# Fitting a nanobody to a Sutterella winged helix domain

The surface this nanobody covers combines an extended N-terminal segment, a greasy helical face beside it, and loops from further along the chain. It belongs to a winged helix-turn-helix domain-containing protein from Sutterella.

Target: MVDSRPIHLTGTEFKVLATLMRHKDKVLSHEYLLRTVWGPEYVGETHYVRVVIARLRQKLKEVGFNAELIRAVSGIGYVMETAVAKGEPIS

Starting nanobody: QVQLVESGGGLVQAGGSLRLSCTASGYPIRYLNLAWYRQAPGKERELVAAIDRDGNTDYADSVKGRFTISRDNTKNTVSLQMDSLKPEDTAVYYCNALLFNRRSFTIQRFWGQGTQVTVSS

In silico complex, binder last:
């Protein structure tokens, strides 16, 4: 048995990931993620979401999670897709 | 530290049934996302079935309708009921857990040692 090392996330990274996982298979808009995780004063600052998603994808790869399950929907936002169709456990 | 121990593997004839069980220690499974993987000789490890903390399940197309994943949070176990077994189901089956720790902002994956399932004609 070879377990992965714990992968540490920032609070912002954790909140984004948790929000996506709570709403699996639902596209969450940039605005929704910004309002929910950063606060209403950050609406419009979509680059914050992109940076956090990129960091999350890198860290999830380190734990053996398929980072492609977090999918960008161009111009709209992001979705956490069900893992079984991609060969990964649902988390 | 989560430890996962599988049991219930063995030799069974095609068309038969087998129930795998995985007992976790060191952490309550109610906080874990759980899955069964399998690996046949010469093949890559593949996801068979998954069950999240809310009880939502999903299955590989090759096992839908034949396999059922379930969890028992009071016994700290996850199970895989395998019906209508085929020779191509022959593999080592692994229990898997994903720990999503809200206190430390960490994620970690754990594996069991595996249990052999052999389906013969």
């Amino acid at each position: 048995m070879v377990d992965s090392r714990p992968i540490h996330l920032t609070g912002t990274e954790f909140k984004v990931l948790a929000t996506l996982m709570r709403h699996k298979d639902k596209v969450l808009s940039h605005e929704y993620l910004l309002r929910t995780v950063w606060g209403p004063e950050y609406v419009g600052e979509t680059h914050y979401v992109r940076v956090v998603i990129a960091r999350l994808r890198q860290k999830l790869k380190e734990v053996g999670f398929n980072a492609e399950l977090i999918r960008a929907v161009s111009g709209i936002g992001y979705v956490m897709e069900t893992a079984v169709a991609k060969g990964e456990p649902i988390s | 530290q989560v430890q996962l121990v599988e049991s219930g593997g063995g030799l069974v004839q095609a068309g038969g049934s087998l129930r795998l069980s995985c007992t976790a220690s060191g952490y309550p499974i109610r906080y874990l996302n759980l899955a069964w993987y399998r690996q046949a000789p010469g093949k890559e490890r593949e996801l068979v079935a998954a069950i999240d903390r809310d009880g939502n399940t999903d299955y590989a197309d090759s096992v839908k309708g034949r396999f059922t994943i379930s969890r028992d949070n009071t016994k700290n176990t996850v199970s895989l009921q395998m019906d209508s077994l085929k020779p191509e189901d022959t593999a080592v089956y692994y229990c898997n857990a994903l720990l999503f720790n809200r206190r430390s902002f960490t994620i970690q994956r754990f594996w069991g040692q595996g249990t052999q399932v052999t389906v013969s004609s």

All structures and binding changes here are computational predictions, not experimental observations. Numbering runs sequentially along each chain, without an antibody numbering scheme. Each round modifies the best design so far, called the reference, and is compared with it.

## CDR3 and its surroundings

Round 1: what happens with N33D in CDR1 plus R102Y and F105G in CDR3?

Result: the variant ranks far worse and has no reliable pose. In the reference, N33 touches target S91, R102 lies against F14 near the like-charged R22, and F105 packs against L9, G11 and F14. Removing the F105 ring could be costly, but the substitutions cannot be judged separately.

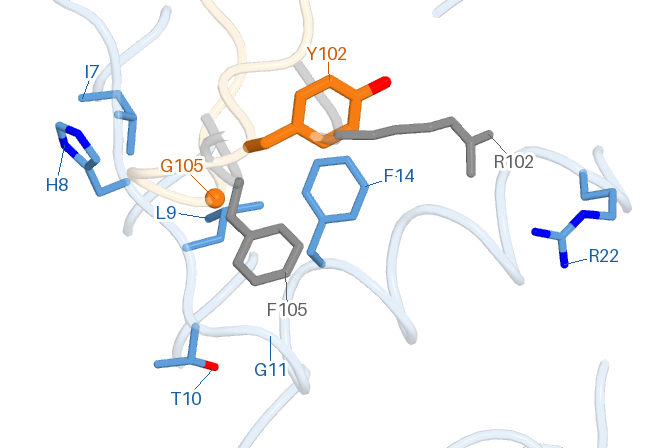
F105G and R102Y overlaid on the reference pose near target L9, G11, F14 and R22, with old side chains gray, new ones orange and target residues blue. Only one of the repeated predictions is pictured each time, with dashes for its possible hydrogen bonds; the description keeps to bonds found in a majority of the models.

Round 2: how does L98R fare in CDR3?

Result: binding is predicted to drop sharply. L98 rests against target F65, while the arginine variant cannot be placed with confidence. A charge probably suits this aromatic contact poorly.

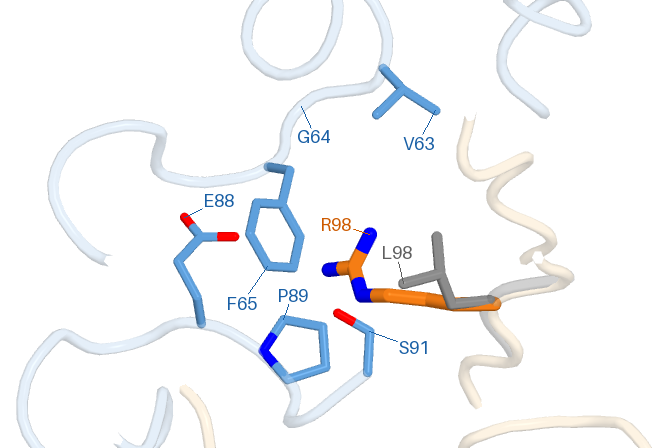
L98R overlaid on the reference pose near target V63, G64 and F65.

Round 3: what does Q108I do further along CDR3?

Result: it is computed to be strongly unfavorable, leaving the pose uncertain. Q108 packs along target R5 and P6 and hydrogen-bonds to the backbone of S4. An isoleucine side chain cannot make that bond, which may explain the loss.

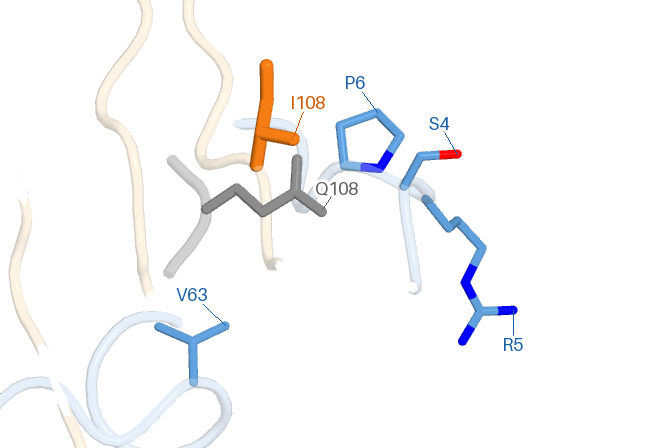
Q108I beside target S4, R5 and P6.

Round 4: what about F100R, also in CDR3?

Result: computed binding goes far down, and no convincing pose emerges. F100 sits on target F14, L17, A18 and M21. This nonpolar patch likely offers little to compensate for burying a charge.

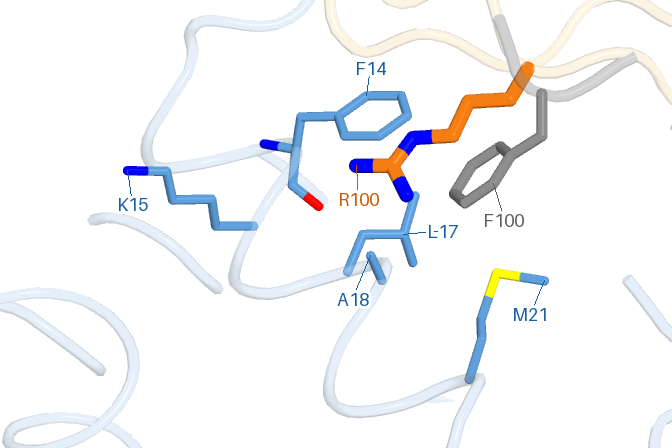
F100R overlaid on the reference pose near target F14, L17, A18 and M21.

Round 5: how does the neighboring N101R compare?

Result: it ranks worse, with an unresolved pose. N101 only grazes target F14, so its contacts offer little explanation. The starting design remains the reference.

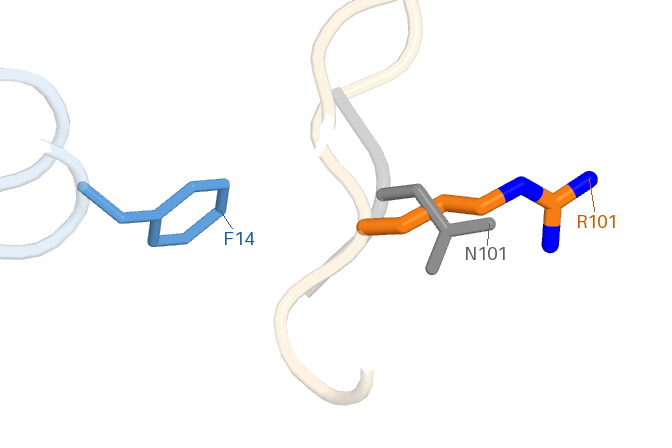
N101R near target F14.

## CDR2 and the helical face

Round 6: what comes of N56D in CDR2 with F100L and F105W in CDR3?

Result: the combination is predicted to improve binding and becomes the reference. N56 has no stable target contact, whereas D56 forms a salt bridge with K24. L100 keeps target F14, L17 and M21 but loses A18. W105 retains the backbone hydrogen bond to L9 and the packing on G11 and F14, while trading packing on L9 for T10. Binder R109 also gains contact with V63.

Pairing opposite charges while keeping the helical face covered with hydrophobic side chains is plausible chemistry, though no single substitution can take the credit.

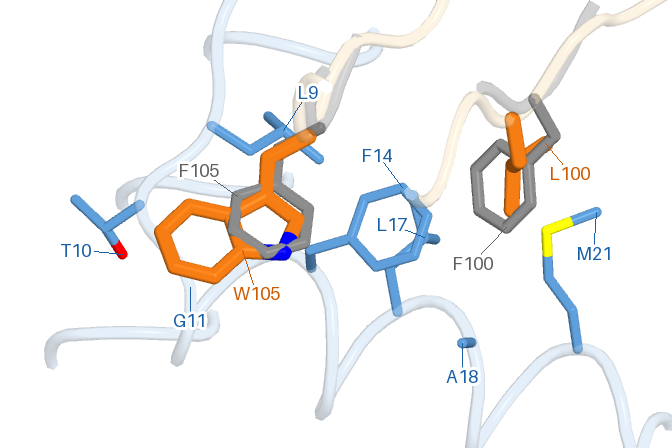
F105W and F100L against target T10, G11, F14, L17 and M21.

Round 7: what is the effect of D54S in CDR2?

Result: it ranks better and is carried forward. Neither aspartate nor serine touches the target consistently, so the contacts do not explain the gain.

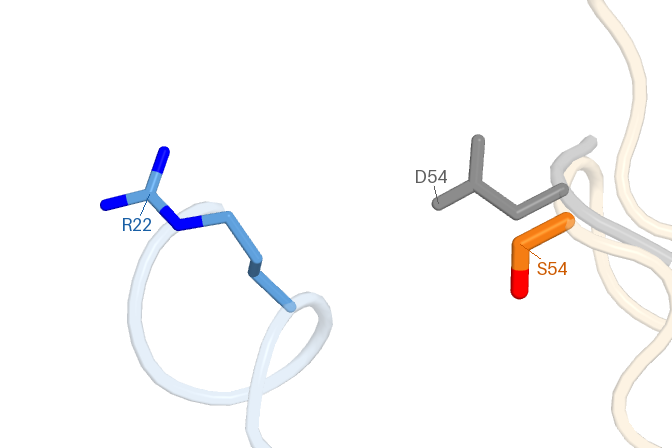
D54S with target R22.

## Along the N-terminal segment and the helices

Round 8: how does T106V fare in CDR3?

Result: it is predicted to impair binding severely. T106 lies along target P6, I7 and H8; valine keeps P6 and H8 but loses I7. The side chains are similar in shape, which suggests that threonine's hydroxyl matters, although it makes no evident hydrogen bond to the target.

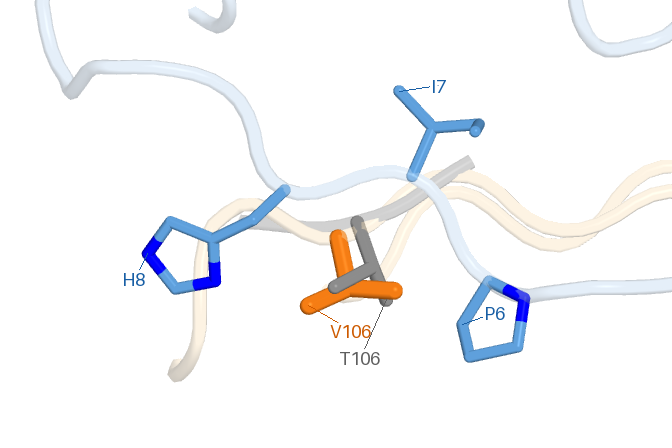
T106V alongside target P6, I7 and H8.

Round 9: what does N33H do in CDR1?

Result: the design ranks far worse, and its placement becomes uncertain. In the current reference, N33 just brushes target M21, too light a contact to account for the drop.

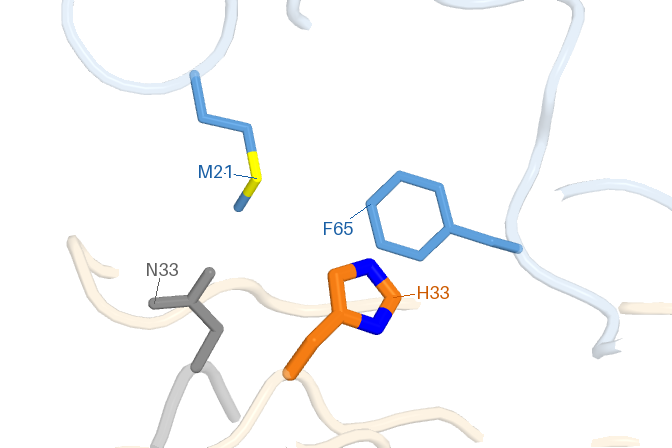
N33H near target M21 and F65.

Round 10: what follows from R102L in CDR3?

Result: computed binding falls steeply, with no dependable pose. R102 packs against target F14, and leucine might seem a natural partner for that ring. Arginine's reach or charged tip may supply something leucine lacks.

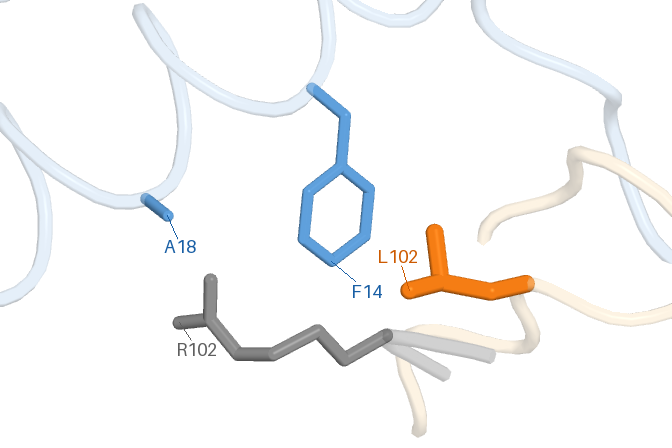
R102L overlaid on the reference pose near target F14 and A18.

Round 11: and I107L, in the same loop?

Result: the substitution is computed to be favorable and joins the reference. Both residues make a backbone hydrogen bond with target I7 and touch V63. Leucine gives up packing against I7 and reaches L17 and L60. Branching one carbon further from the backbone apparently fits it better between the target's helices.

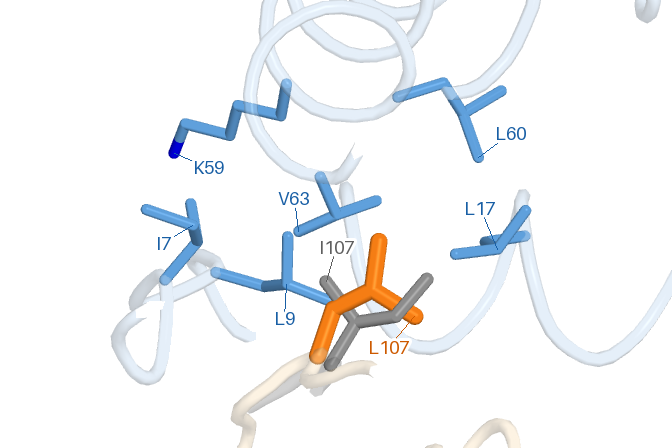
I107L among target I7, L17, L60 and V63.

Round 12: what happens when Y59R in CDR2 accompanies T106V and F110Y in CDR3?

Result: the variant ranks far worse and lacks a trustworthy pose. In the reference, Y59 skims target V84, T106 lines P6 through H8, and F110 rests on D3. T106V is already strongly unfavorable alone in round 8, so this says little about the other substitutions.

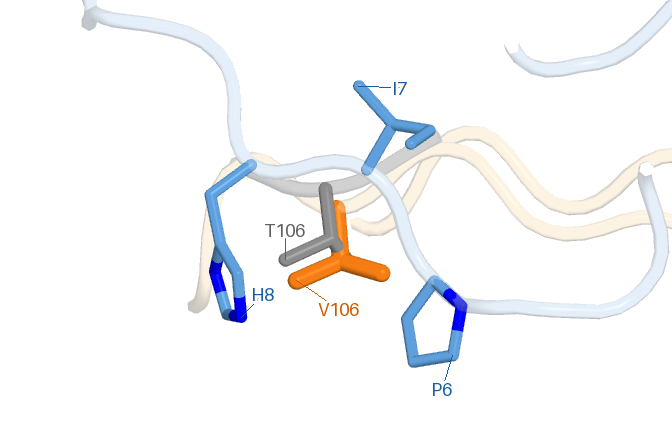
T106V near target P6, I7 and H8.

## The interface rim and the nearby core

Round 13: how does S104T compare in CDR3?

Result: computed binding is essentially unchanged, and the reference keeps S104. Both residues make only glancing contact with target H8, so the extra methyl group probably has little to do.

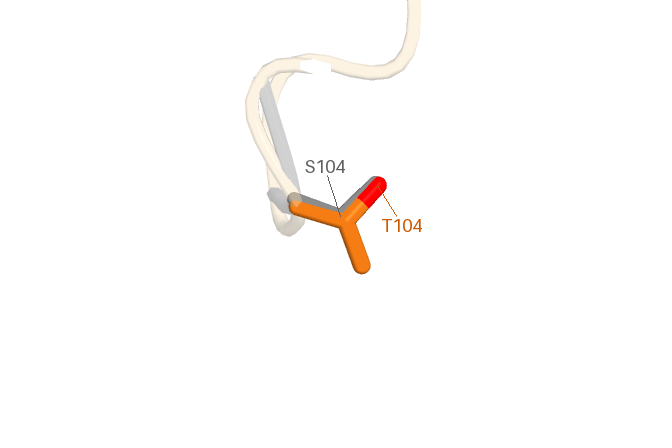
S104T, with no target residue close enough to show.

Round 14: what about R53T in CDR2?

Result: it ranks about the same and is not adopted. Neither side chain has a lasting target contact, consistent with a position that can shed both length and charge.

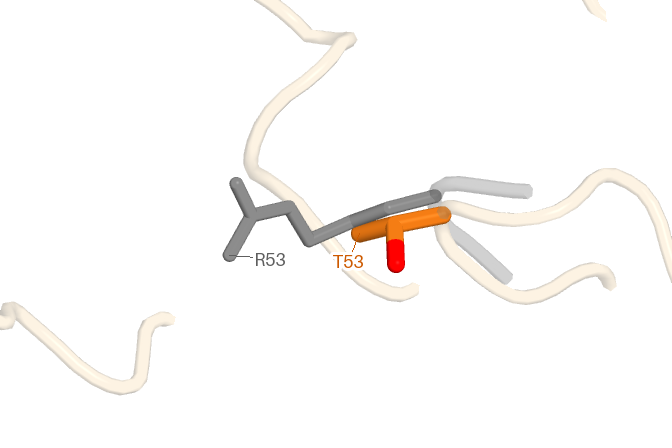
R53T, with no target residue within drawing range.

Round 15: what does N101I do in CDR3?

Result: it is computed to be highly unfavorable. Like asparagine, isoleucine scarcely meets target F14, and the changes appear elsewhere. Binder T106 gains a hydrogen bond to H8, but D56 loses its salt bridge with K24, D58 loses contact with V84, and framework Y94 leaves M1. Together with round 5, this suggests that N101 helps shape the loop and so position the binder.

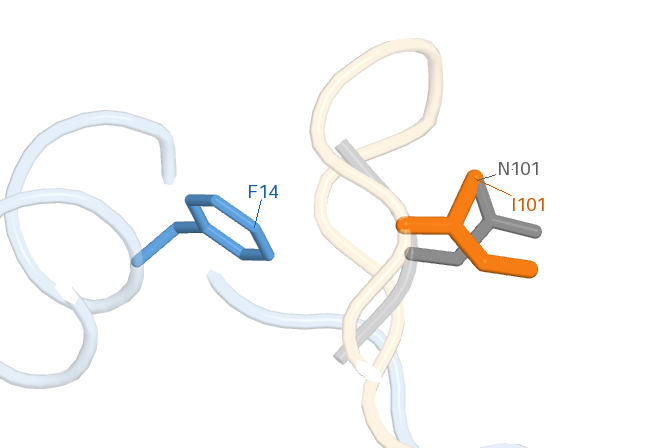
N101I beside target F14.

Round 16: how does D52Y fare in CDR2?

Result: computed binding goes down. D52 forms a salt bridge with target K24, whereas tyrosine merely packs against it. Binder D56 also loses its bridge to K24, while D58 gains one. That rearrangement seems an incomplete replacement for the original charge pairing.

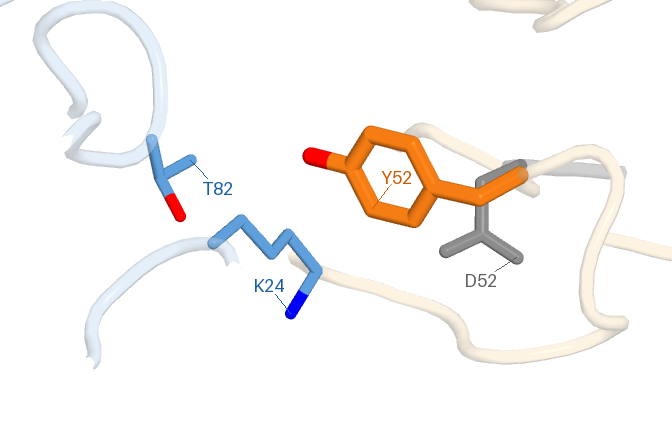
D52Y near target K24 and T82.

Round 17: what comes of D52N in CDR2 with L98N and L107S in CDR3?

Result: the combination ranks far worse, with no credible pose. It removes the charge that pairs D52 with target K24, the leucine against F65, and the leucine among L17, L60 and V63. Any of these losses could contribute.

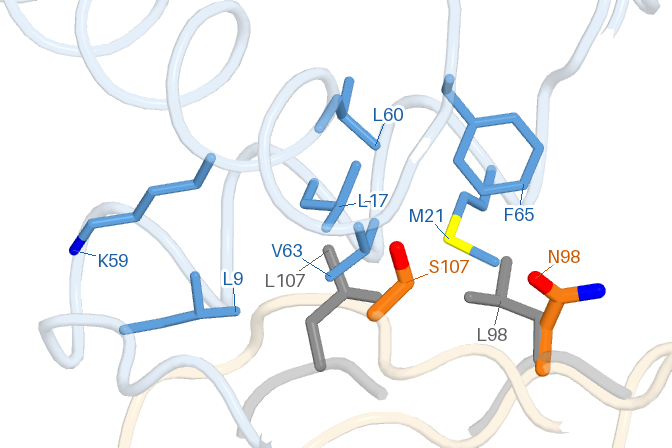
L107S and L98N overlaid on the reference pose near target L17, L60, V63 and F65.

## The whole interface

The best design is the reference from round 11, carrying D54S, N56D, F100L, F105W and I107L. It ranks far better than the start, and its interface is predicted with confidence.

Final nanobody: QVQLVESGGGLVQAGGSLRLSCTASGYPIRYLNLAWYRQAPGKERELVAAIDRSGDTDYADSVKGRFTISRDNTKNTVSLQMDSLKPEDTAVYYCNALLLNRRSWTLQRFWGQGTQVTVSS

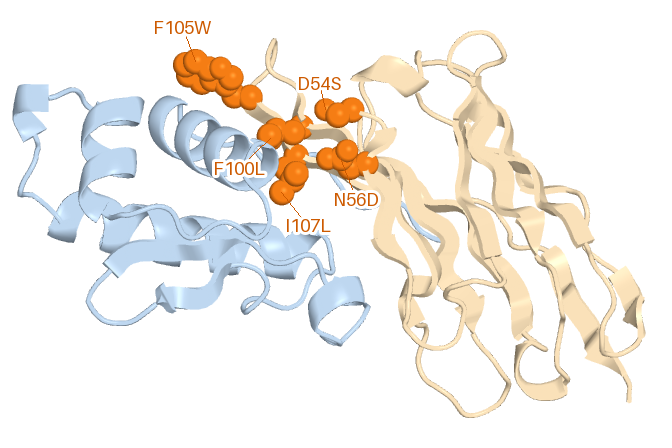
The final complex, with the target pale blue, the binder pale orange and side chains that differ from the start as orange spheres.

## What this target wants from a binder

The predictions favor a CDR3 that runs along the target's N-terminal segment, with backbone hydrogen bonds from binder W105 to L9, L107 to I7, R109 to S4 and framework W111 to D3. Within this stretch they favor the polar T106 and Q108 over branched hydrocarbon replacements.

The nonpolar surface calls for hydrophobic partners: binder L98 against F65, L100 on F14, L17, A18 and M21, and L107 among L17, L60 and V63. An aromatic residue at 105 covers G11 and F14, although tryptophan's own contribution is never isolated. Target K24 is best met by acidic side chains, here D52 and D56, and serine is preferred to aspartate at 54.

The models argue against arginine at binder positions 98 and 100, tyrosine at 52 and leucine at 102. Light contact is also no guarantee of freedom: positions 53 and 104 tolerate threonine, but N33 and N101 are best kept, since every replacement tried there lowers predicted binding.